Biochemist: The target is a Rieske domain-containing protein from Apibacter, possibly just one domain of it: MIKKNINLFLFFLIFSLFTHCTNGDKTISCFPNTSINVALDLGLPSNQNLASINGYVYVPAGPLSGTRGLIVINTSQGFVAYDRNAPHICPSESSTLEVVDDFYILCPDDGAQWLFNGQPIGDKAAGRPPKSYPAQLIGNMVYINYN

The starting design is a 94-residue minibinder: SIVLLIIEFTVLQKISEEQEEEIMQKIERILFKLLGDEIEQEIEKAKPGTFILYVKTKKEKVESVYNVAIALIDHVTRKMGLSFEYEFEVEDLN

Predicted complex (target, then binder):
């Protein structure tokens, strides 16, 4: 009864507590150390999904976009960018992270799972969130930069 | 110990019986995919537009299960253009 009229407020508070975590640095030693320099134009059809909350796109692998690419998500707390290399196992094609049901992130190799805010679901990821990179919306562009 | 998480949620818009079934099926399917054998779950319609989700889980996991469940309800309803309000409680099971 007490919480009937404040479900949106409680929901945002829970998500905000997890979105500012720097736990993206808790990757295993074989995780690639790459620079990230990506710009996504929200005006392009390929990026149209980023205009909606919980919309996402994959950024292909490349010299400045990670060895397995990125997942970029428009969350209610802002844009987030995740390296598609799983944080807890050595990189391979089977450990490349996927979005499932437009709702959660999955590591196909072992079934590790995360919410879009990086919170692990269950214990398979050993408490390690996906590696995240700063993402900023400036005008109609999402910039992802990391050195 | 095992606890019962009970989430009662009400969609604020008028929705059809088909939309009610879609909400229940999507929540049940996705929650099973995410938590599998680590929980026991049931969802029912209490009255038109009002649902009760029951989840049995270990006490030490109840906060994370709650966070997943609320995020999932929000996702399913938002994707359908709907909003909701909710209450929850946790009961110890002997």
């Amino acid at each position: 009864m007490i919480k009937k009229n404040i479900n949106l407020f409680l929901f945002f508070l829970i998500f905000s507590l997890f979105t500012h975590c720097t736990n993206g640095d808790k990757t295993i030693s074989c995780f690639p150390n790459t620079s990230i320099n990506v710009a996504l134009d929200l005006g392009l059809p390929s990026n149209q999904n980023l205009a909606s909350i919980n919309g996402y796109v994959y950024v292909p692998a490349g010299p400045l976009s990670g060895t397995r690419g990125l997942i970029v998500i428009n969350t209610s707390q802002g844009f987030v960018a995740y390296d598609r290399n799983a944080p807890h196992i050595c990189p391979s094609e089977s450990s490349t992270l996927e979005v499932v049901d437009d709702f959660y992130i999955l590591c196909p190799d072992d079934g590790a799972q995360w919410l879009f805010n990086g919170q692990p679901i269950g214990d398979k990821a050993a408490g390690r969130p996906p590696k995240s990179y700063p993402a900023q919306l400036i005008g109609n562009m999402v910039y992802i930069n990391y050195n | 110990s095992i606890v019962l998480l009970i989430i009662e949620f009400t969609v604020l818009q008028k929705i059809s019986e088909e939309q009610e079934e879609e909400i229940m099926q999507k929540i049940e399917r996705i929650l099973f995919k995410l938590l599998g054998d680590e929980i026991e779950q049931e969802i029912e319609k209490a009255k038109p537009g009002t649902f009760i989700l029951y989840v049995k889980t270990k006490k030490e996991k109840v906060e994370s299960v709650y966070n997943v469940a609320i995020a999932l309800i929000d996702h399913v309803t938002r994707k359908m253009g709907l909003s909701f309000e909710y209450e929850f409680e946790v009961e110890d099971l002997n």

How does it sit?

Structural biologist: Every structure and binding outcome here comes from a model, not from a measurement. Binder Ile30, Leu34, Ala71, Leu72 and His75 gather around target Phe103, with Leu34, in a loop, also reaching target Tyr104, Gln113 and Ile121. Binder Arg29 and Lys33 form salt bridges with target Asp101, Lys79 with target Asp102, and Lys61 with target Asp123.

Biochemist: Is A71G predicted to give a stronger binder, a weaker binder, or no change?

Structural biologist: A weaker binder. Ala71, in the binder's second helix, rests against target Phe103, which glycine only grazes. The pose shifts, and binder Ile30 loses that ring too. The methyl probably fills a useful space, and glycine also tends to destabilize helices. The starting design remains the running best.

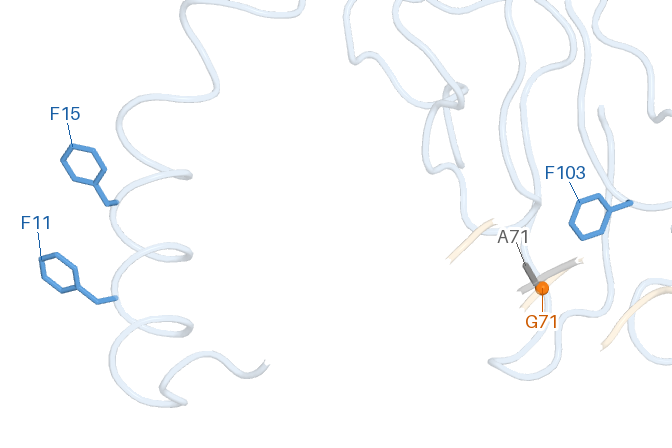
A71G near target Phe11, Phe15 and Phe103, with the old side chain gray, the new one orange and target residues blue. Here and below, any dashes link polar atoms that lie close in one sampled model; some don't hold up in repeat predictions, and the text doesn't count them.

Biochemist: With N67V, is predicted binding increased, decreased, or unchanged?

Structural biologist: Essentially unchanged. In the second helix, binder Asn67 brushes target Ile14, Phe18 and Gln119. Valine, in a shifted pose, brushes target Leu115 and Gln119. Trading one set of faint contacts for another seems to matter little, and Asn67 stays.

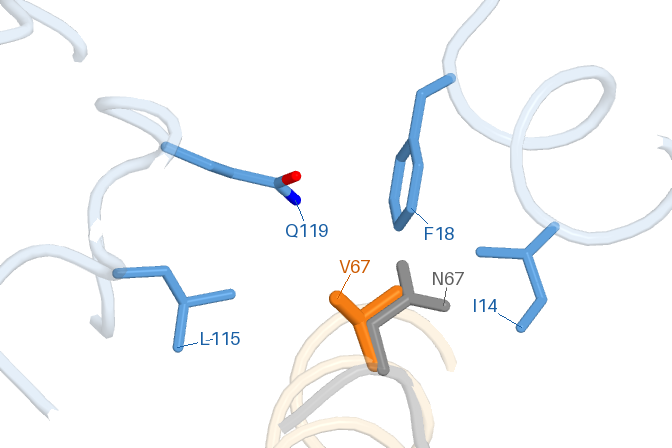
N67V with target Ile14, Phe18, Leu115 and Gln119.

Biochemist: I only have budget for variants predicted to improve binding. Does I70K qualify?

Structural biologist: It doesn't; predicted binding is flat. Neither isoleucine nor lysine at this second-helix position keeps a lasting contact with the target, so the added charge has no evident partner.

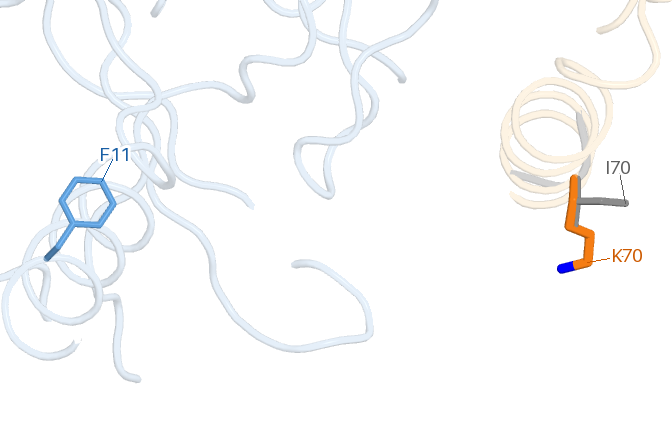
I70K beside target Phe11.

Biochemist: How does S64T look for binding?

Structural biologist: Unremarkable, with predicted binding about the same. Binder Ser64, also in the second helix, skims target Gln119. Threonine skims both that and target Pro120 as the pose shifts, but its extra methyl finds no firm packing. We keep serine.

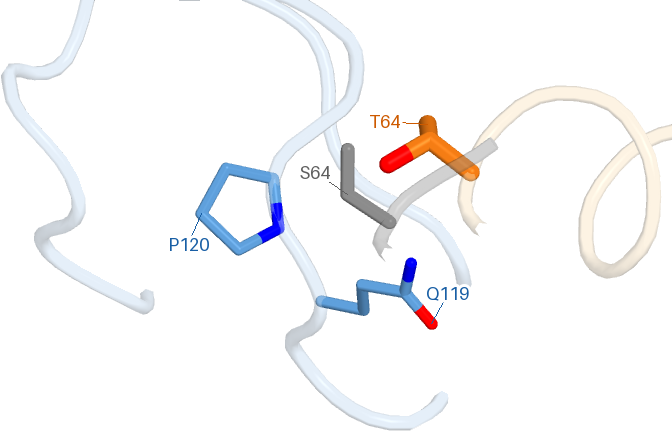
S64T with target Gln119 and Pro120.

Biochemist: Sort L34R with A71M: stronger, weaker, or no change?

Structural biologist: Much weaker, by prediction. Binder Leu34 and Ala71 both lay against target Phe103, and with the two replaced the model cannot place the binder reliably. Arginine may bring charge into a largely hydrophobic patch, or methionine may crowd the ring. The pair doesn't tell us which.

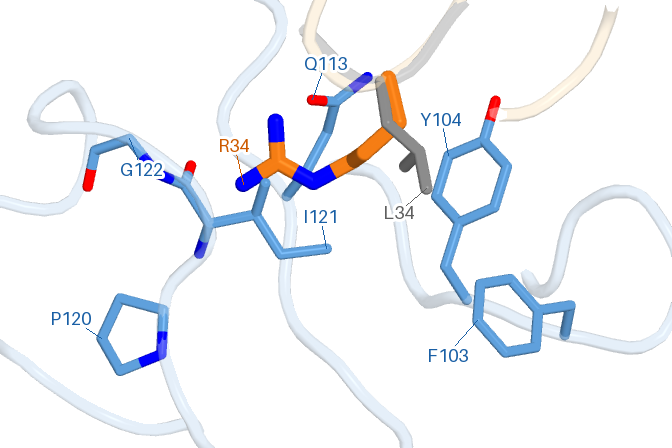
L34R, laid onto the earlier pose, with target Phe103, Tyr104, Gln113 and Ile121.

Biochemist: How would you classify the effect of L34V?

Structural biologist: Predicted binding is increased. Binder Leu34 touched target Phe103, Tyr104, Gln113 and Ile121, while the shorter valine keeps Tyr104 and Ile121. It is still hydrophobic, which suits those partners, but fewer contacts don't explain a gain. This variant becomes the running best.

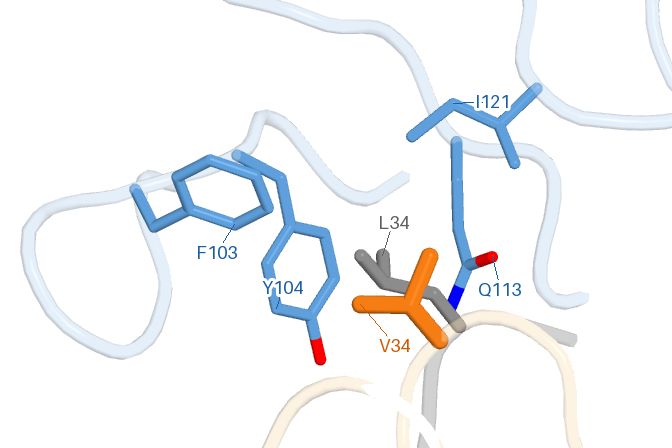
L34V with target Phe103, Tyr104, Gln113 and Ile121.

Biochemist: Does L35D earn a place in my budget?

Structural biologist: It doesn't; predicted binding goes down. Leu35, in the same binder loop, hardly reached target Ile121. Aspartate lies against target Gly122, Asp123 and Lys124 and hydrogen-bonds to the backbone of the last two, though it sits near the negative charge of Asp123.

The pose shifts, bringing binder Phe32 onto target Phe103 and Ile121, and binder Val68 onto Phe103. Meanwhile binder Arg29, Ile30 and Lys33 all lose target Asp101. Those losses, including both salt bridges, plausibly outweigh the gains in this pose.

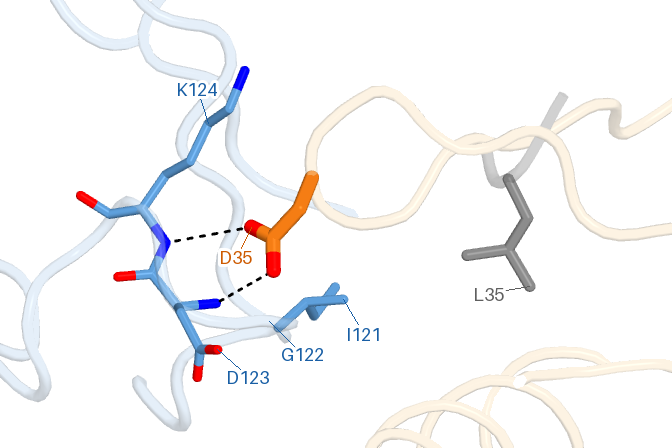
L35D with target Ile121, Gly122, Asp123 and Lys124, the old binder laid onto the new pose.

Biochemist: What is the outlook for V34Y with A71Y?

Structural biologist: Very poor; predicted binding deteriorates sharply. In the running best, binder Val34 meets target Tyr104 and Ile121, and binder Ala71 meets target Phe103 and Leu115. With two tyrosines, no trustworthy pose emerges. The rings may be too bulky for these spaces, though neither can be blamed individually.

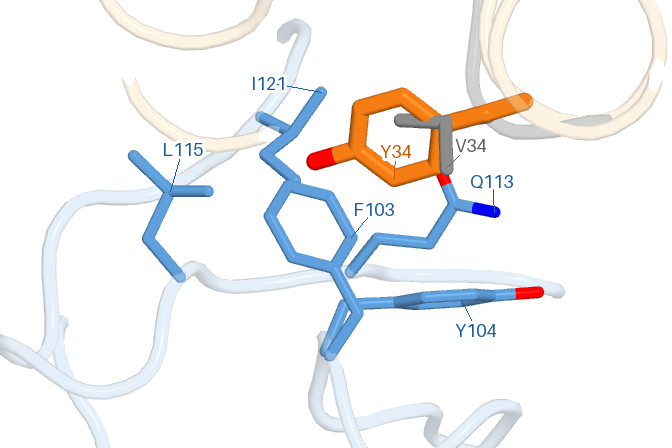
V34Y, laid onto the earlier pose, with target Phe103, Tyr104, Leu115 and Ile121.

Biochemist: Which bin does K61Y go in: stronger, weaker, or no change?

Structural biologist: No real change in predicted binding. Lys61, in the binder's second helix, pairs with target Asp123, whereas tyrosine holds no steady contact. That salt bridge appears dispensable, but nothing is gained by removing it, so lysine stays.

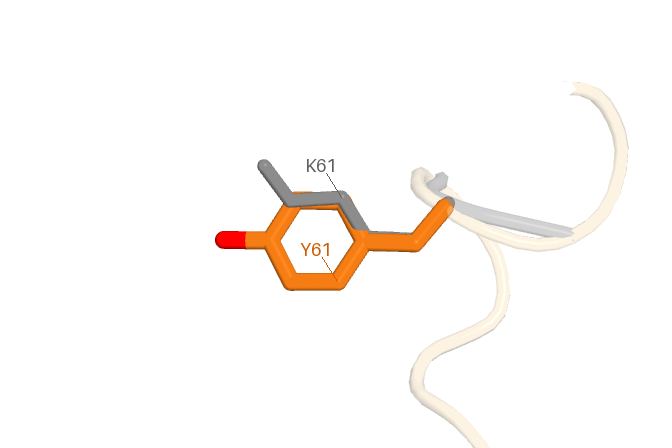
K61Y, the old binder laid onto the new pose, with no target residue close enough to draw.

Biochemist: Classify A71V with L72D: increased, decreased, or unchanged?

Structural biologist: Predicted binding is greatly decreased. Both binder positions bore on target Phe103, and now the model finds no convincing arrangement. Aspartate puts a charge where leucine covered an aromatic ring, and branched valine is wider than alanine and less suited to a helix. Either or both could be responsible.

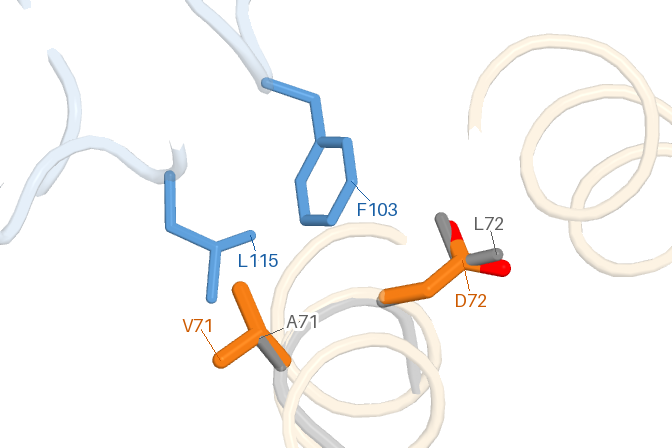
A71V and L72D, laid onto the earlier pose, with target Phe103 and Leu115.

Biochemist: Would K33D with L72W qualify for the budget?

Structural biologist: It wouldn't; predicted binding falls a long way. Lys33, in the binder's first helix, loses its salt bridge to target Asp101, and aspartate finds no partner. Binder Trp72 still contacts target Phe103, as leucine did. The pose shifts, with binder Val68 gaining target Leu115 and binder Ile30 leaving Asp101. Reversing the charge opposite an acid is a likely cost, but tryptophan's bulk could contribute.

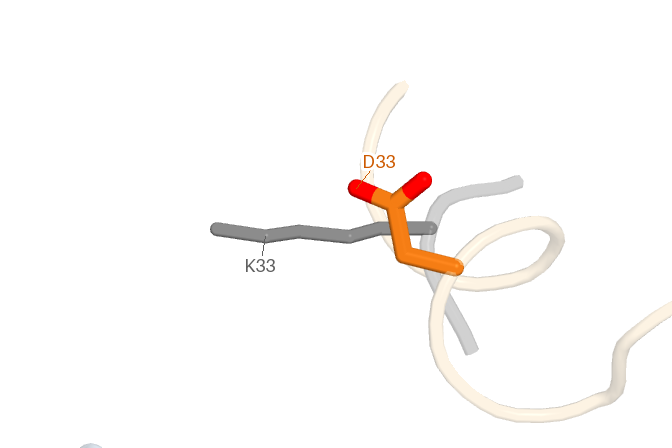
K33D, the old binder laid onto the new pose, with no target residue close enough to draw.

Biochemist: How does K26E with L35D look?

Structural biologist: Promising: predicted binding improves. Position 26, in the binder's first helix, has no stable target contact as lysine or glutamate. Binder Asp35 replaces leucine's slight touch on target Ile121 with packing against target Gly122 and a hydrogen bond from its own backbone to target Gln113. Binder Lys33 gains a similar bond to Gln113, and binder Val68 reaches target Leu115, although binder Glu38 comes near the like-charged target Asp123.

This time the salt bridges to target Asp101 survive. Since L35D alone fared worse, K26E evidently matters in this combination, though its contacts don't show how. Both mutations join Val34 in the running best.

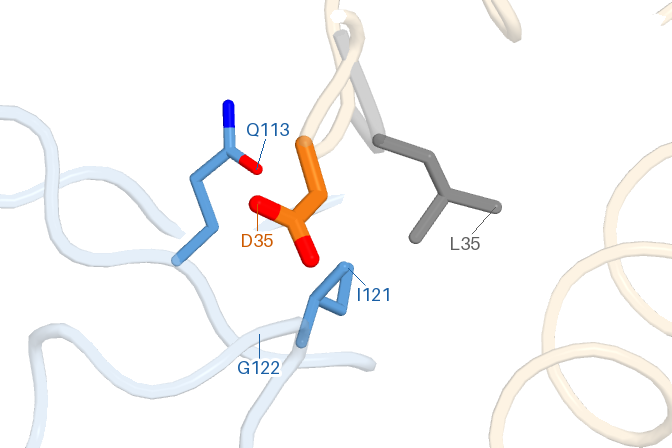
L35D with target Gln113, Ile121 and Gly122, the old binder laid onto the new pose.

Biochemist: Sort V34L for me: stronger, weaker, or no change?

Structural biologist: A stronger binder, as modelled. Binder Val34 was contacting target Tyr104, Gln113 and Ile121. Leucine gives up Gln113 and reaches target Phe103, and in the shifted pose binder Glu38 is no longer close to target Asp123. Both may help. Valine was favored before Glu26 and Asp35 arrived, so the preferred size here seems to depend on the surroundings. Leucine is carried forward.

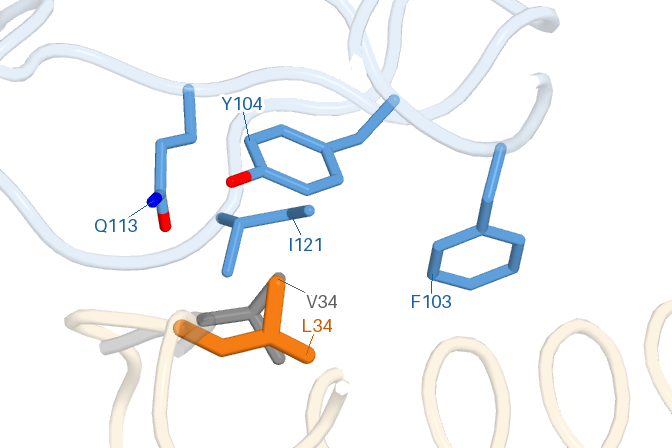
V34L with target Phe103, Tyr104, Gln113 and Ile121.

Biochemist: Does F84M increase binding, decrease it, or leave it unchanged?

Structural biologist: Predicted binding is about unchanged. Position 84 lies in a binder strand, and neither side chain engages the target consistently. One hydrophobic residue replaces another, and the running best keeps phenylalanine.

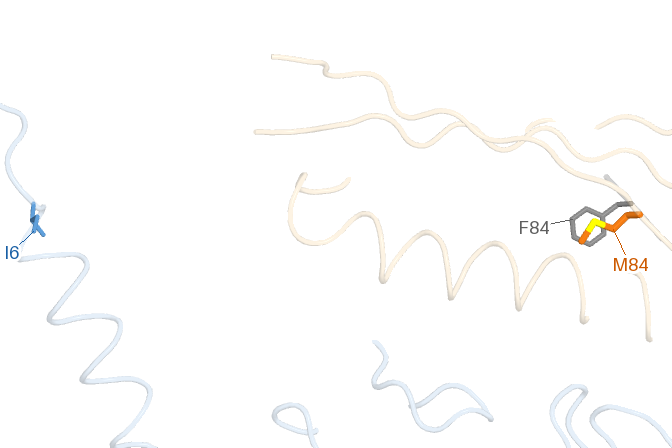
F84M beside target Ile6.

Biochemist: Does F88Y merit any of my budget?

Structural biologist: It doesn't; predicted binding is flat. The pose shifts, but this residue in the same binder strand has no persistent target contact with or without the hydroxyl. Phe88 stays.

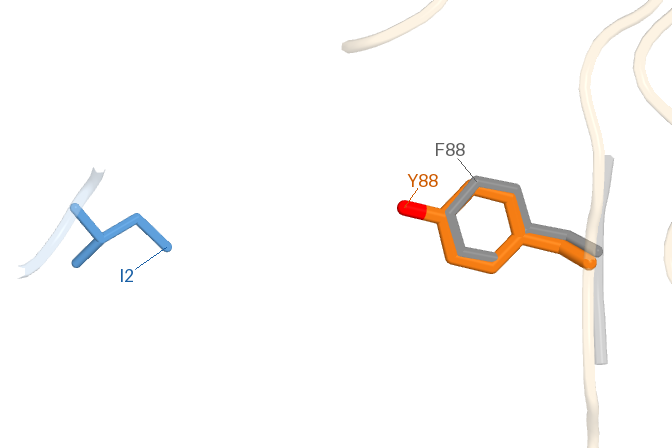
F88Y beside target Ile2.

Biochemist: Which design is best overall?

Structural biologist: The one carrying K26E and L35D, with Leu34 restored. It is predicted to bind far better than the starting design, with a confidently modelled interface: SIVLLIIEFTVLQKISEEQEEEIMQEIERILFKLDGDEIEQEIEKAKPGTFILYVKTKKEKVESVYNVAIALIDHVTRKMGLSFEYEFEVEDLN

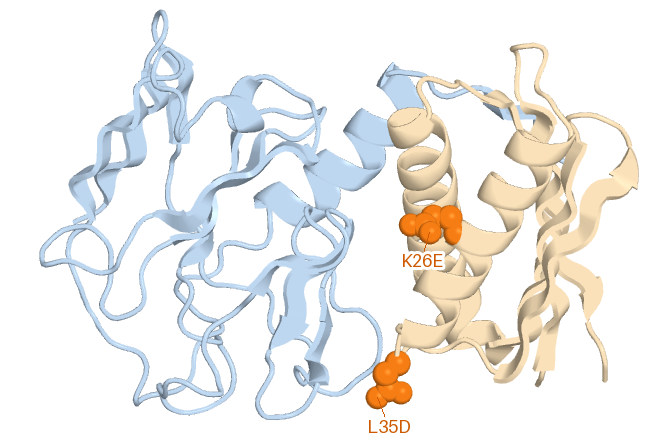
The whole final complex, with the target pale blue, the binder pale orange and side chains that differ from the start as orange spheres.

Biochemist: So what does this target want from a binder?

Structural biologist: The predictions favor a close hydrophobic fit around target Phe103, supplied by binder Ile30, Leu34, Ala71 and Leu72, with His75 alongside, hydrogen-bonding to the backbone of target Asp101. Position 34 suits an aliphatic side chain that also covers target Tyr104 and Ile121. Position 71 does best as alanine: glycine is worse, and larger residues appear only in pairs that fare very badly.

They also favor positive charges at binder positions 29 and 33, facing target Asp101. Binder Asp35, which in the final model forms a salt bridge with target Lys124 and a backbone hydrogen bond to target Gln113, is favored only in company with Glu26. Single changes at binder positions 61, 64, 67, 70, 84 and 88 make little difference.

The modelled results argue against adding charge or bulk around target Phe103, although that evidence comes from paired mutations, and against gaining new contacts at the price of the salt bridges to target Asp101.